Biochemist: The target is a PIN domain-containing protein from Bacillota.

Target sequence: MEYISSDTNVWIDFSVIGRTELPFRLPYTYIMNSDAIDDELLSPVGLCSELLRCGLVSVDLTIEEFDLAEEFGPRYPQLSIYDRIALAIAKVRKIVLLTGDGALRKAAKCESTLRRRQLQRLP

Starting minibinder: MKSKYRKSKKSSKRDREKRRKLLDQMLEFFDRTDISNPENREELERIIERARRDVEDDDYEAFKDDRRMFIRLMLEILLN

Structure prediction before any mutation:
């Protein structure tokens, strides 16, 4: 099972076009920090519950991840605290970061966290 | 084969407005997303344009298929 770190906005983007469950049909487990879930998945109403039901996993930061997210602040001032947290998780746990945001994708390349993987097709 | 004249079942005004809103949201997602590979951008643009025609032609089944294809391709792009 492959784990994927994600930002918040990518889930909002997928959800508003009406098939929130489709990413969860892939053989991945998507993770987000518990505070990002609690603070940023407030709208649309019910999205947080739907994502958790589909299989989104809430995680707490390690001390290493917290410290790294703090280091990312001066390095990437355009990123929100929650974006820096998603990036720190991806870097420390050596997993792919799922995001559509250009600034966050660029930061992930600078940190060597974004892994180019061929998408596995399920039978 | 039936006649060349196509009869579409007229959807409600509410249903058509809903599909136009979904189409706008697909376009917004595309516009906000950093897609560096021009072949990927072109393929997503083609899907969006087909979905637009599906809405204009009141072809709900085609719209659903194009929306699903957009979601799959966007996800593949963002994971790679």
């Amino acid at each position: 099972m492959e784990y994927i770190s994600s930002d918040t906005n990518v889930w909002i983007d997928f959800s508003v076009i009406g098939r929130t469950e489709l990413p969860f049909r892939l053989p991945y487990t998507y993770i987000m920090n518990s505070d990002a879930i609690d603070d940023e998945l407030l709208s649309p109403v019910g999205l947080c519950s739907e994502l958790l039901r589909c299989g989104l996993v809430s995680v707490d930061l390690t001390i290493e991840e917290f410290d790294l997210a703090e280091e990312f602040g001066p390095r990437y001032p355009q990123l929100s605290i929650y974006d820096r947290i998603a990036l720190a998780i991806a870097k420390v746990r050596k997993i792919v970061l799922l995001t559509g945001d250009g600034a966050l994708r660029k930061a992930a390349k600078c940190e060597s966290t974004l892994r180019r993987r061929q998408l596995q097709r399920l039978p | 084969m039936k006649s060349k004249y196509r009869k579409s079942k007229k959807s409600s005004k509410r249903d058509r407005e809903k599909r136009r809103k979904l189409l706008d949201q697909m376009l917004e997602f595309f516009d906000r997303t950093d897609i560096s590979n021009p072949e990927n951008r072109e393929e997503l643009e083609r899907i969006i344009e087909r979905a637009r025609r599906d809405v204009e032609d009141d072809d709900y089944e085609a719209f659903k298929d194009d929306r699903r294809m957009f979601i799959r391709l966007m996800l593949e792009i963002l994971l790679n």

Structural biologist: Nothing here is measured in a lab: the structures are computed, and each effect is judged from how the predicted interface scores.

Biochemist: What does Thr33Met do, in the loop after the binder's second helix?

Structural biologist: It is a large predicted loss. Thr33 rests against target Gly100, and with methionine no reliable pose emerges. The longer side chain may not fit so close to the target's backbone.

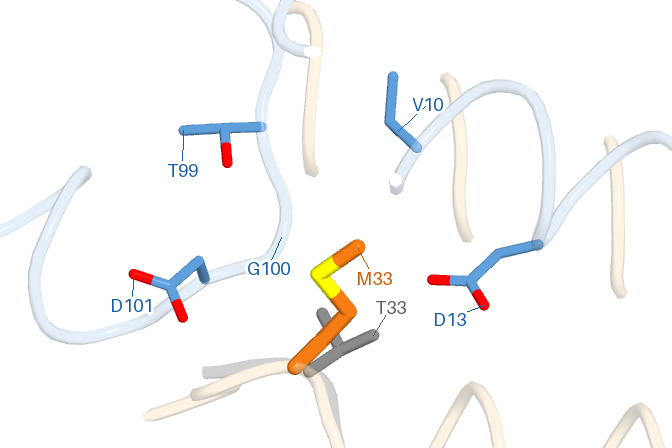
Thr33Met overlaid on the starting pose near target Thr99 and Gly100, with the old side chain gray, the new one orange and target residues blue. These views use one predicted model apiece and draw its polar contacts as dashes; the text follows the consensus of the predictions, so the two can differ.

Biochemist: And Arg67Tyr with Leu75Met, in the binder's fourth helix?

Structural biologist: That design is far inferior by the score. Arg67 hydrogen-bonds to the backbone of target Ile17, while Leu75 sits among target Phe14, Pro23, Leu26 and Leu98. The placement becomes uncertain, and either mutation could be responsible.

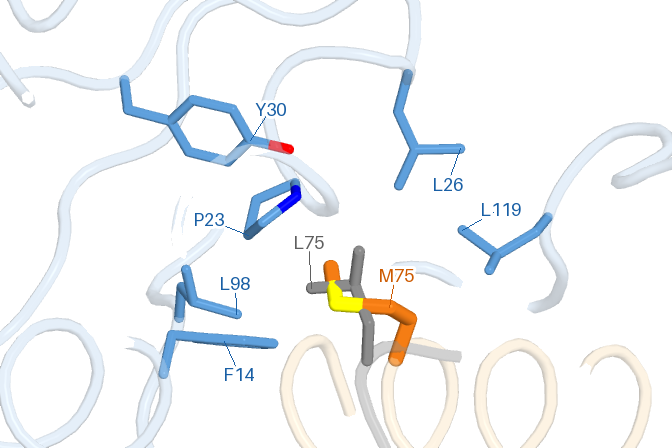
Leu75Met among target Phe14, Pro23, Leu26 and Leu98.

Biochemist: What about Arg72Ala, in the same helix?

Structural biologist: It is predicted to be very damaging. Neither side chain touches the target consistently, and binder Phe29 even picks up target Ile17, so the contacts don't explain it.

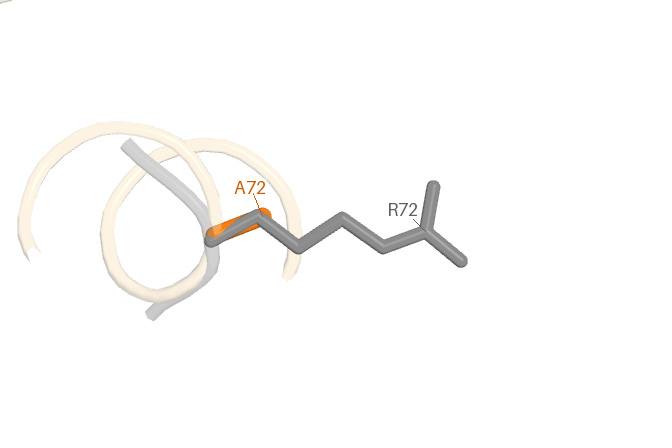
Arg72Ala, with no target residue close enough to draw.

Biochemist: How does Ile35Val fare, in the binder's loop?

Structural biologist: It is inferior by the score. Neither residue makes a lasting target contact, but binder Leu79 trades target Tyr28 for Arg116. Any effect is presumably indirect.

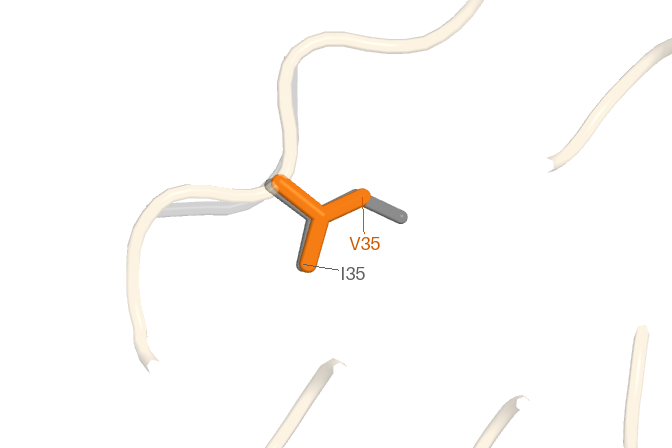
Ile35Val, with no target residue nearby.

Biochemist: Binder Arg68 lies near another positive charge, target Arg19. What happens with Arg68Leu?

Structural biologist: The result is a large predicted loss. Leucine keeps the contact with target Leu22 and removes the like-charge pairing, while binder Leu78 loses target Thr99. Apparent repulsion alone seems a poor reason to replace a residue.

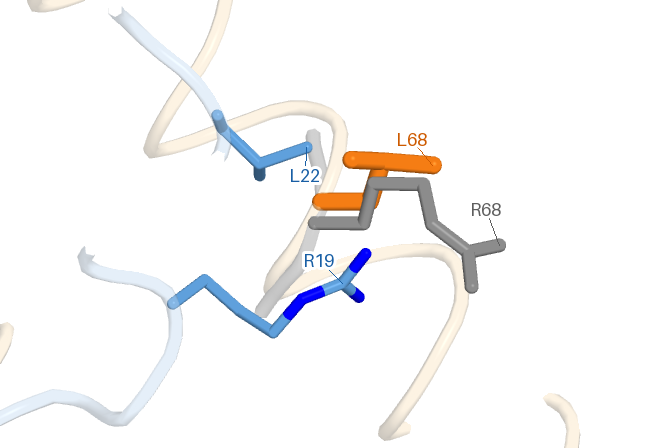
Arg68Leu beside target Arg19 and Leu22.

Biochemist: And Arg68Trp together with Leu78Asp, near the binder's C-terminus?

Structural biologist: The pair is predicted to be highly damaging, with no dependable pose. Leu78 normally lies against target Leu98, Thr99 and Gly100, where burying a charge could be costly, but the bulky tryptophan may also contribute.

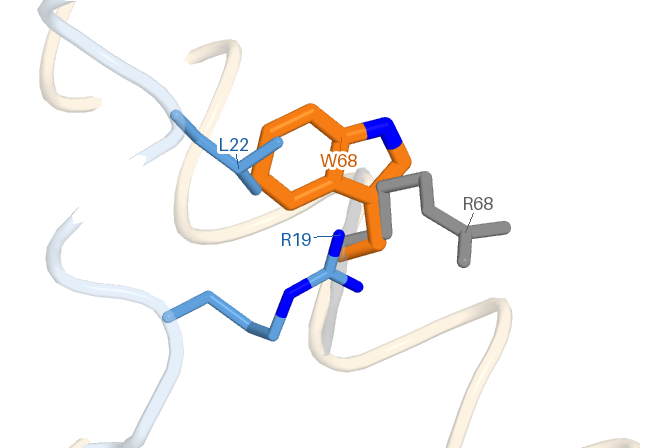
Arg68Trp overlaid on the starting pose near target Arg19 and Leu22.

Biochemist: What does the polar but neutral Arg68Gln give?

Structural biologist: A design far inferior by the score. Glutamine gives up target Leu22 and only grazes Arg19. Despite new hydrogen bonds from the binder's loop, binder Leu22 and Met26 lose target Ile17, and binder Met74 loses Phe14. Arginine may help seat the helices.

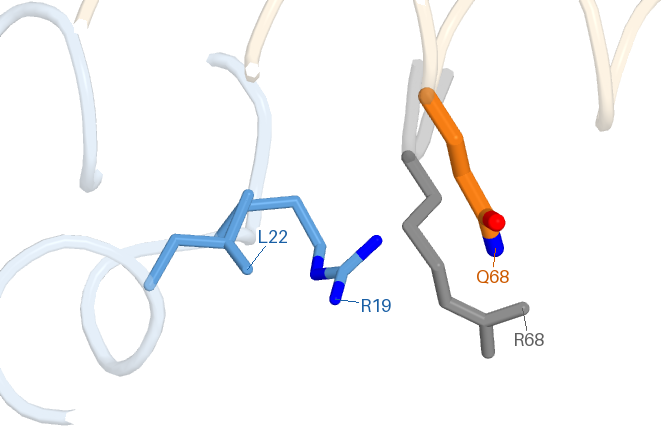
Arg68Gln near target Arg19 and Leu22.

Biochemist: What if Thr33Met comes with Lys64Glu, in the fourth helix?

Structural biologist: That brings a large predicted loss and no trustworthy pose. Lys64 has no regular target contact to lose. Thr33Met does similar harm alone, so this says little about the glutamate.

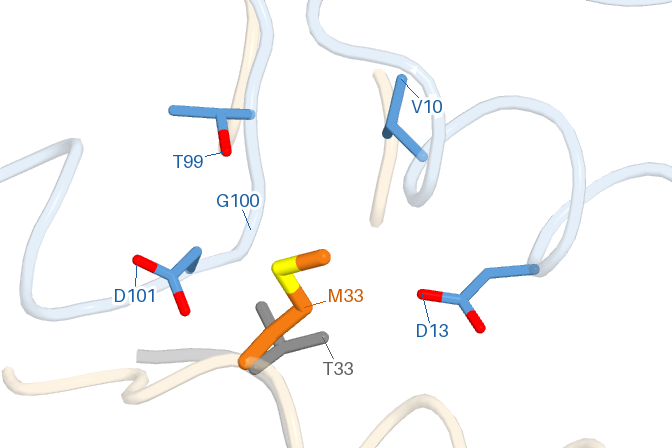
Thr33Met overlaid on the starting pose near target Thr99, Gly100 and Asp101.

Biochemist: How about Arg68Leu with Leu75Ile?

Structural biologist: It is far inferior by the score. Both positions normally meet the target's hydrophobic surface, and the binder can no longer be placed with confidence. Arg68Leu is costly by itself, which obscures the isoleucine's effect.

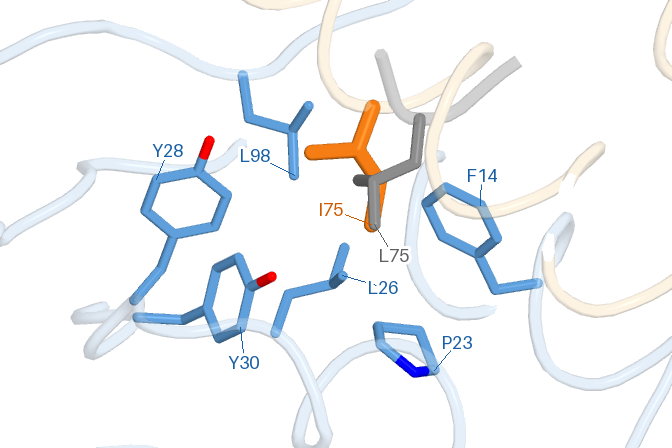
Leu75Ile among target Phe14, Pro23, Leu26 and Leu98.

Biochemist: And Arg68Leu with Phe29Val, in the second helix?

Structural biologist: Another large predicted loss, with the pose unresolved. Phe29 covers target Asp13 and Phe14, and valine probably cannot reach as far, but Arg68Leu confounds this design too.

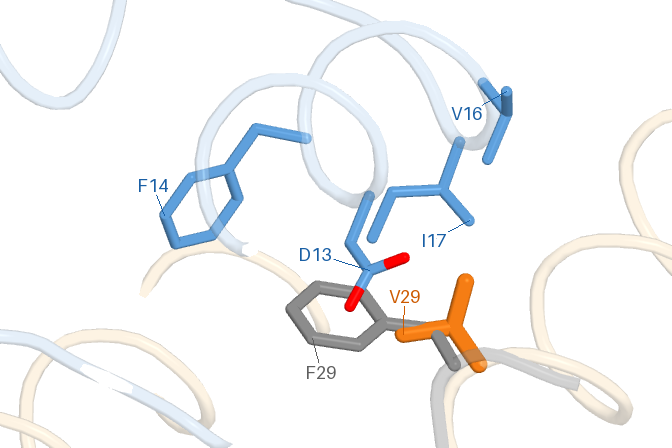
Phe29Val near target Asp13, Phe14 and Ile17.

Biochemist: What does Glu76Leu do, late in the fourth helix?

Structural biologist: It is predicted to be severely damaging. Glu76 touches target Leu119, whereas leucine finds no stable partner. Binder Phe29 gains target Ile17, but binder Leu22, Met26 and Phe70 all lose it. A hydrophobic neighbor doesn't guarantee that a hydrophobic replacement packs better.

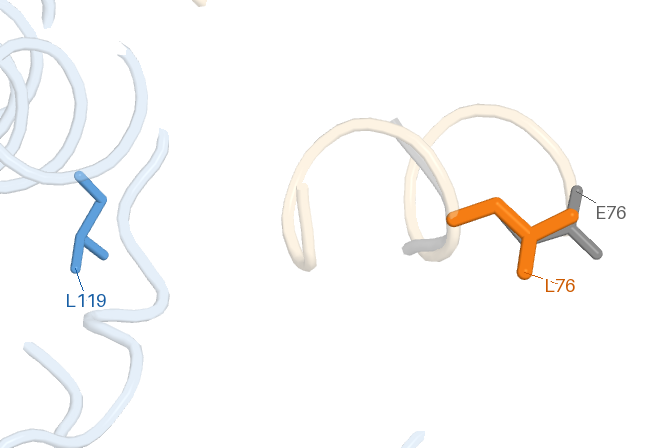
Glu76Leu near target Leu119.

Biochemist: And Glu76Arg with Gln25Leu, in the second helix?

Structural biologist: By the score, it is far inferior. Originally Gln25 meets target Val16 and Glu76 meets Leu119, but now no convincing pose forms. The charge reversal and the lost amide can't be judged separately.

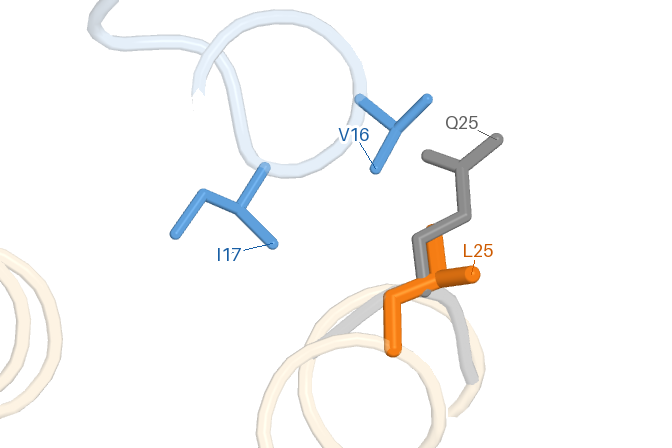
Gln25Leu near target Val16 and Ile17.

Biochemist: What about Phe29Gly with Phe70Leu, one in each contacting helix?

Structural biologist: The predicted loss is large, and the pose uncertain. This removes the rings lying against target Asp13, Phe14 and Ile17, and glycine may also loosen the helix. Neither mutation is isolated.

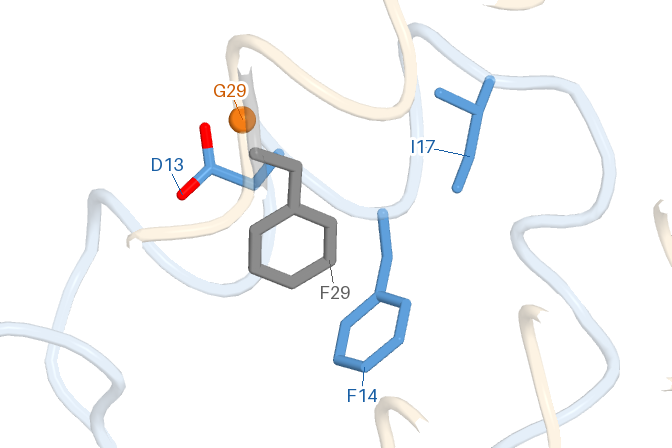
Phe29Gly overlaid on the starting pose near target Asp13, Phe14 and Ile17.

Biochemist: How does Ile71Glu fare, midway along the fourth helix?

Structural biologist: It is predicted to be damaging. Isoleucine contacts target Phe14, Ile17 and Leu22. Glutamate keeps Leu22 and forms a salt bridge with Arg19, but abandons the other two, and binder Met26 and Phe70 also lose Ile17. The ion pair apparently doesn't repay the lost packing.

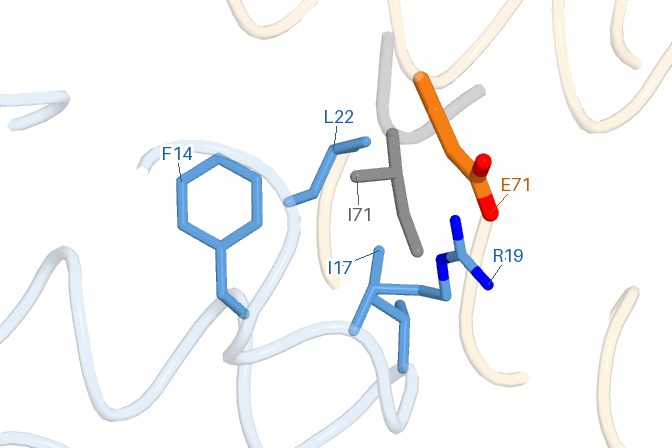
Ile71Glu among target Phe14, Ile17, Arg19 and Leu22.

Biochemist: And Arg67Gln, one turn earlier?

Structural biologist: It comes out far inferior by the score. Glutamine preserves the hydrogen bond to target Ile17's backbone and adds packing on Ile17 and Arg19. However, binder Met74 loses target Phe14, and binder Arg68 nears the like charge of target Arg25. Those shifts may outweigh the local gains.

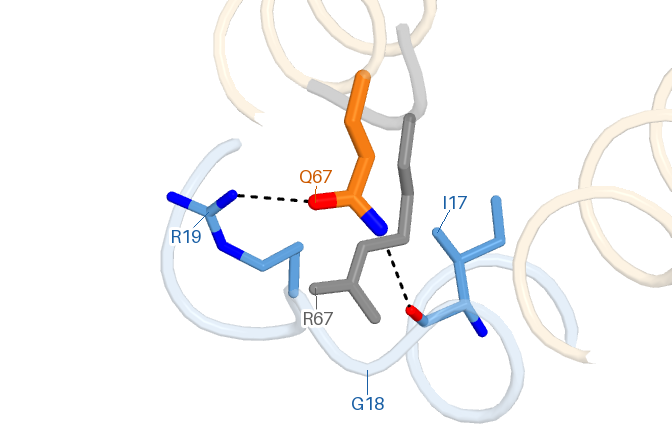
Arg67Gln beside target Ile17, Gly18 and Arg19.

Biochemist: What happens with Lys64Glu and Ile77Val, toward opposite ends of that helix?

Structural biologist: That is a predicted gain, and it replaces the start as the best design so far. Glu64 just brushes target Arg19, and Val77, like isoleucine, hardly reaches Arg105. Elsewhere, binder Asp34 gains a salt bridge with target Arg105, Phe29 gains target Ile17, and Leu78 exchanges target Gly100 for Phe14. A negative charge near Arg19 may help, but neither mutation can take the credit alone.

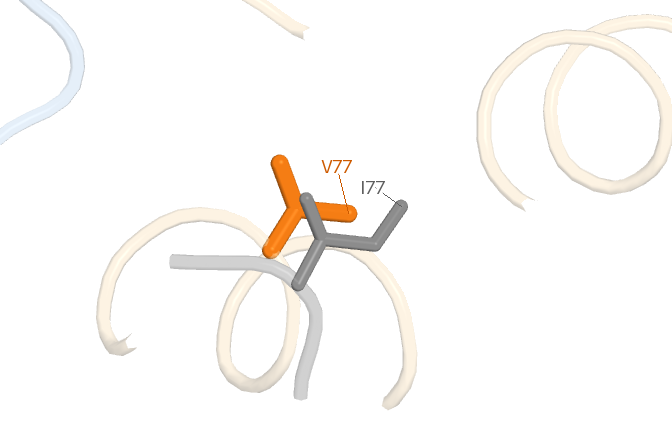
Ile77Val, with no target residue close enough to show.

Biochemist: On that background, what do Gln25His and Glu28Gly do in the second helix?

Structural biologist: Together they are predicted to be very damaging. Histidine keeps target Val16, and position 28 has no consistent contact either way. Yet binder Leu75 loses target Leu26 and Leu98, and binder Arg68 loses target Leu22. Glycine might destabilize the helix, though histidine could also be responsible.

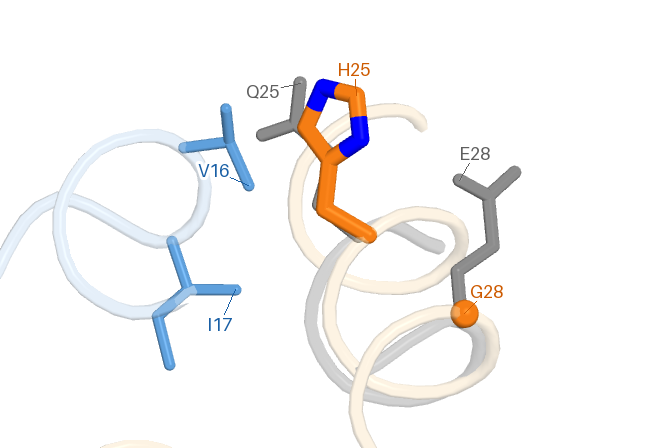
Gln25His and Glu28Gly, with target Val16 and Ile17.

Biochemist: And Leu75Ile, added to the best design so far?

Structural biologist: It is superior by the score, and is kept. Isoleucine retains target Phe14, Pro23 and Leu26 and releases Leu98, while binder Leu79 gains target Val96. The different branching may let the helix end settle better. Its earlier loss came alongside Arg68Leu and on another background, so a combination can conceal a useful mutation.

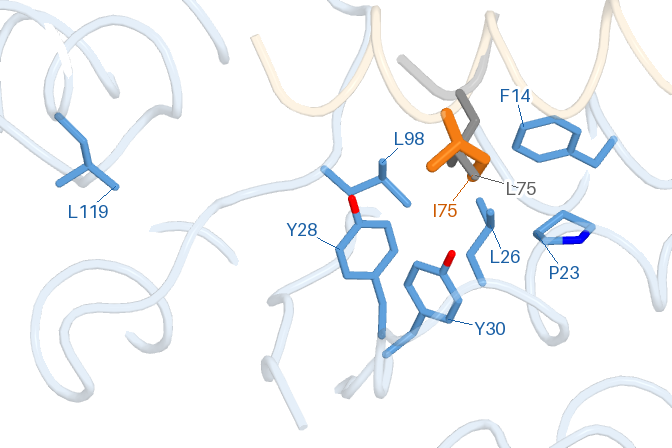
Leu75Ile among target Phe14, Pro23, Leu26 and Leu98.

Biochemist: Which design is best overall?

Structural biologist: The one carrying Lys64Glu, Leu75Ile and Ile77Val. It is far superior to the start by the score, with a confidently predicted interface.

Final sequence: MKSKYRKSKKSSKRDREKRRKLLDQMLEFFDRTDISNPENREELERIIERARRDVEDDDYEAFEDDRRMFIRLMIEVLLN

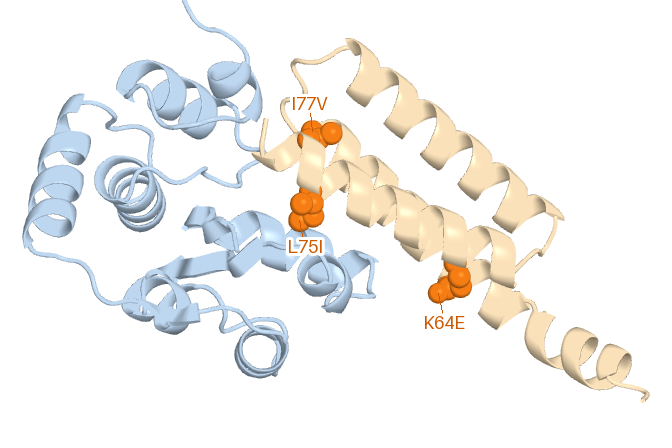
The final complex, with the target pale blue, the binder pale orange and the mutated side chains as orange spheres.

Biochemist: So what does this target want from a binder?

Structural biologist: The predictions favor hydrophobic coverage of target Phe14 and Ile17, supplied by binder Leu22, Met26, Phe29, Phe70, Ile71 and Met74. Binder Ile75 extends it to target Pro23 and Leu26, while Leu78 and Leu79 cover the area around target Leu98.

Around that core, they favor binder Arg32 pairing with target Asp13, binder Asp34 pairing with target Arg105, and binder Arg67 bonding to target Ile17's backbone. Glu64 and Val77 are supported only as a pair.

They also favor keeping binder Thr33, Ile35, Arg68, Arg72 and Glu76, even where contacts look sparse or unfavorable. They argue against methionine at binder position 33, glutamate at 71, and local gains that come with the loss of existing packing on target Phe14 and Ile17.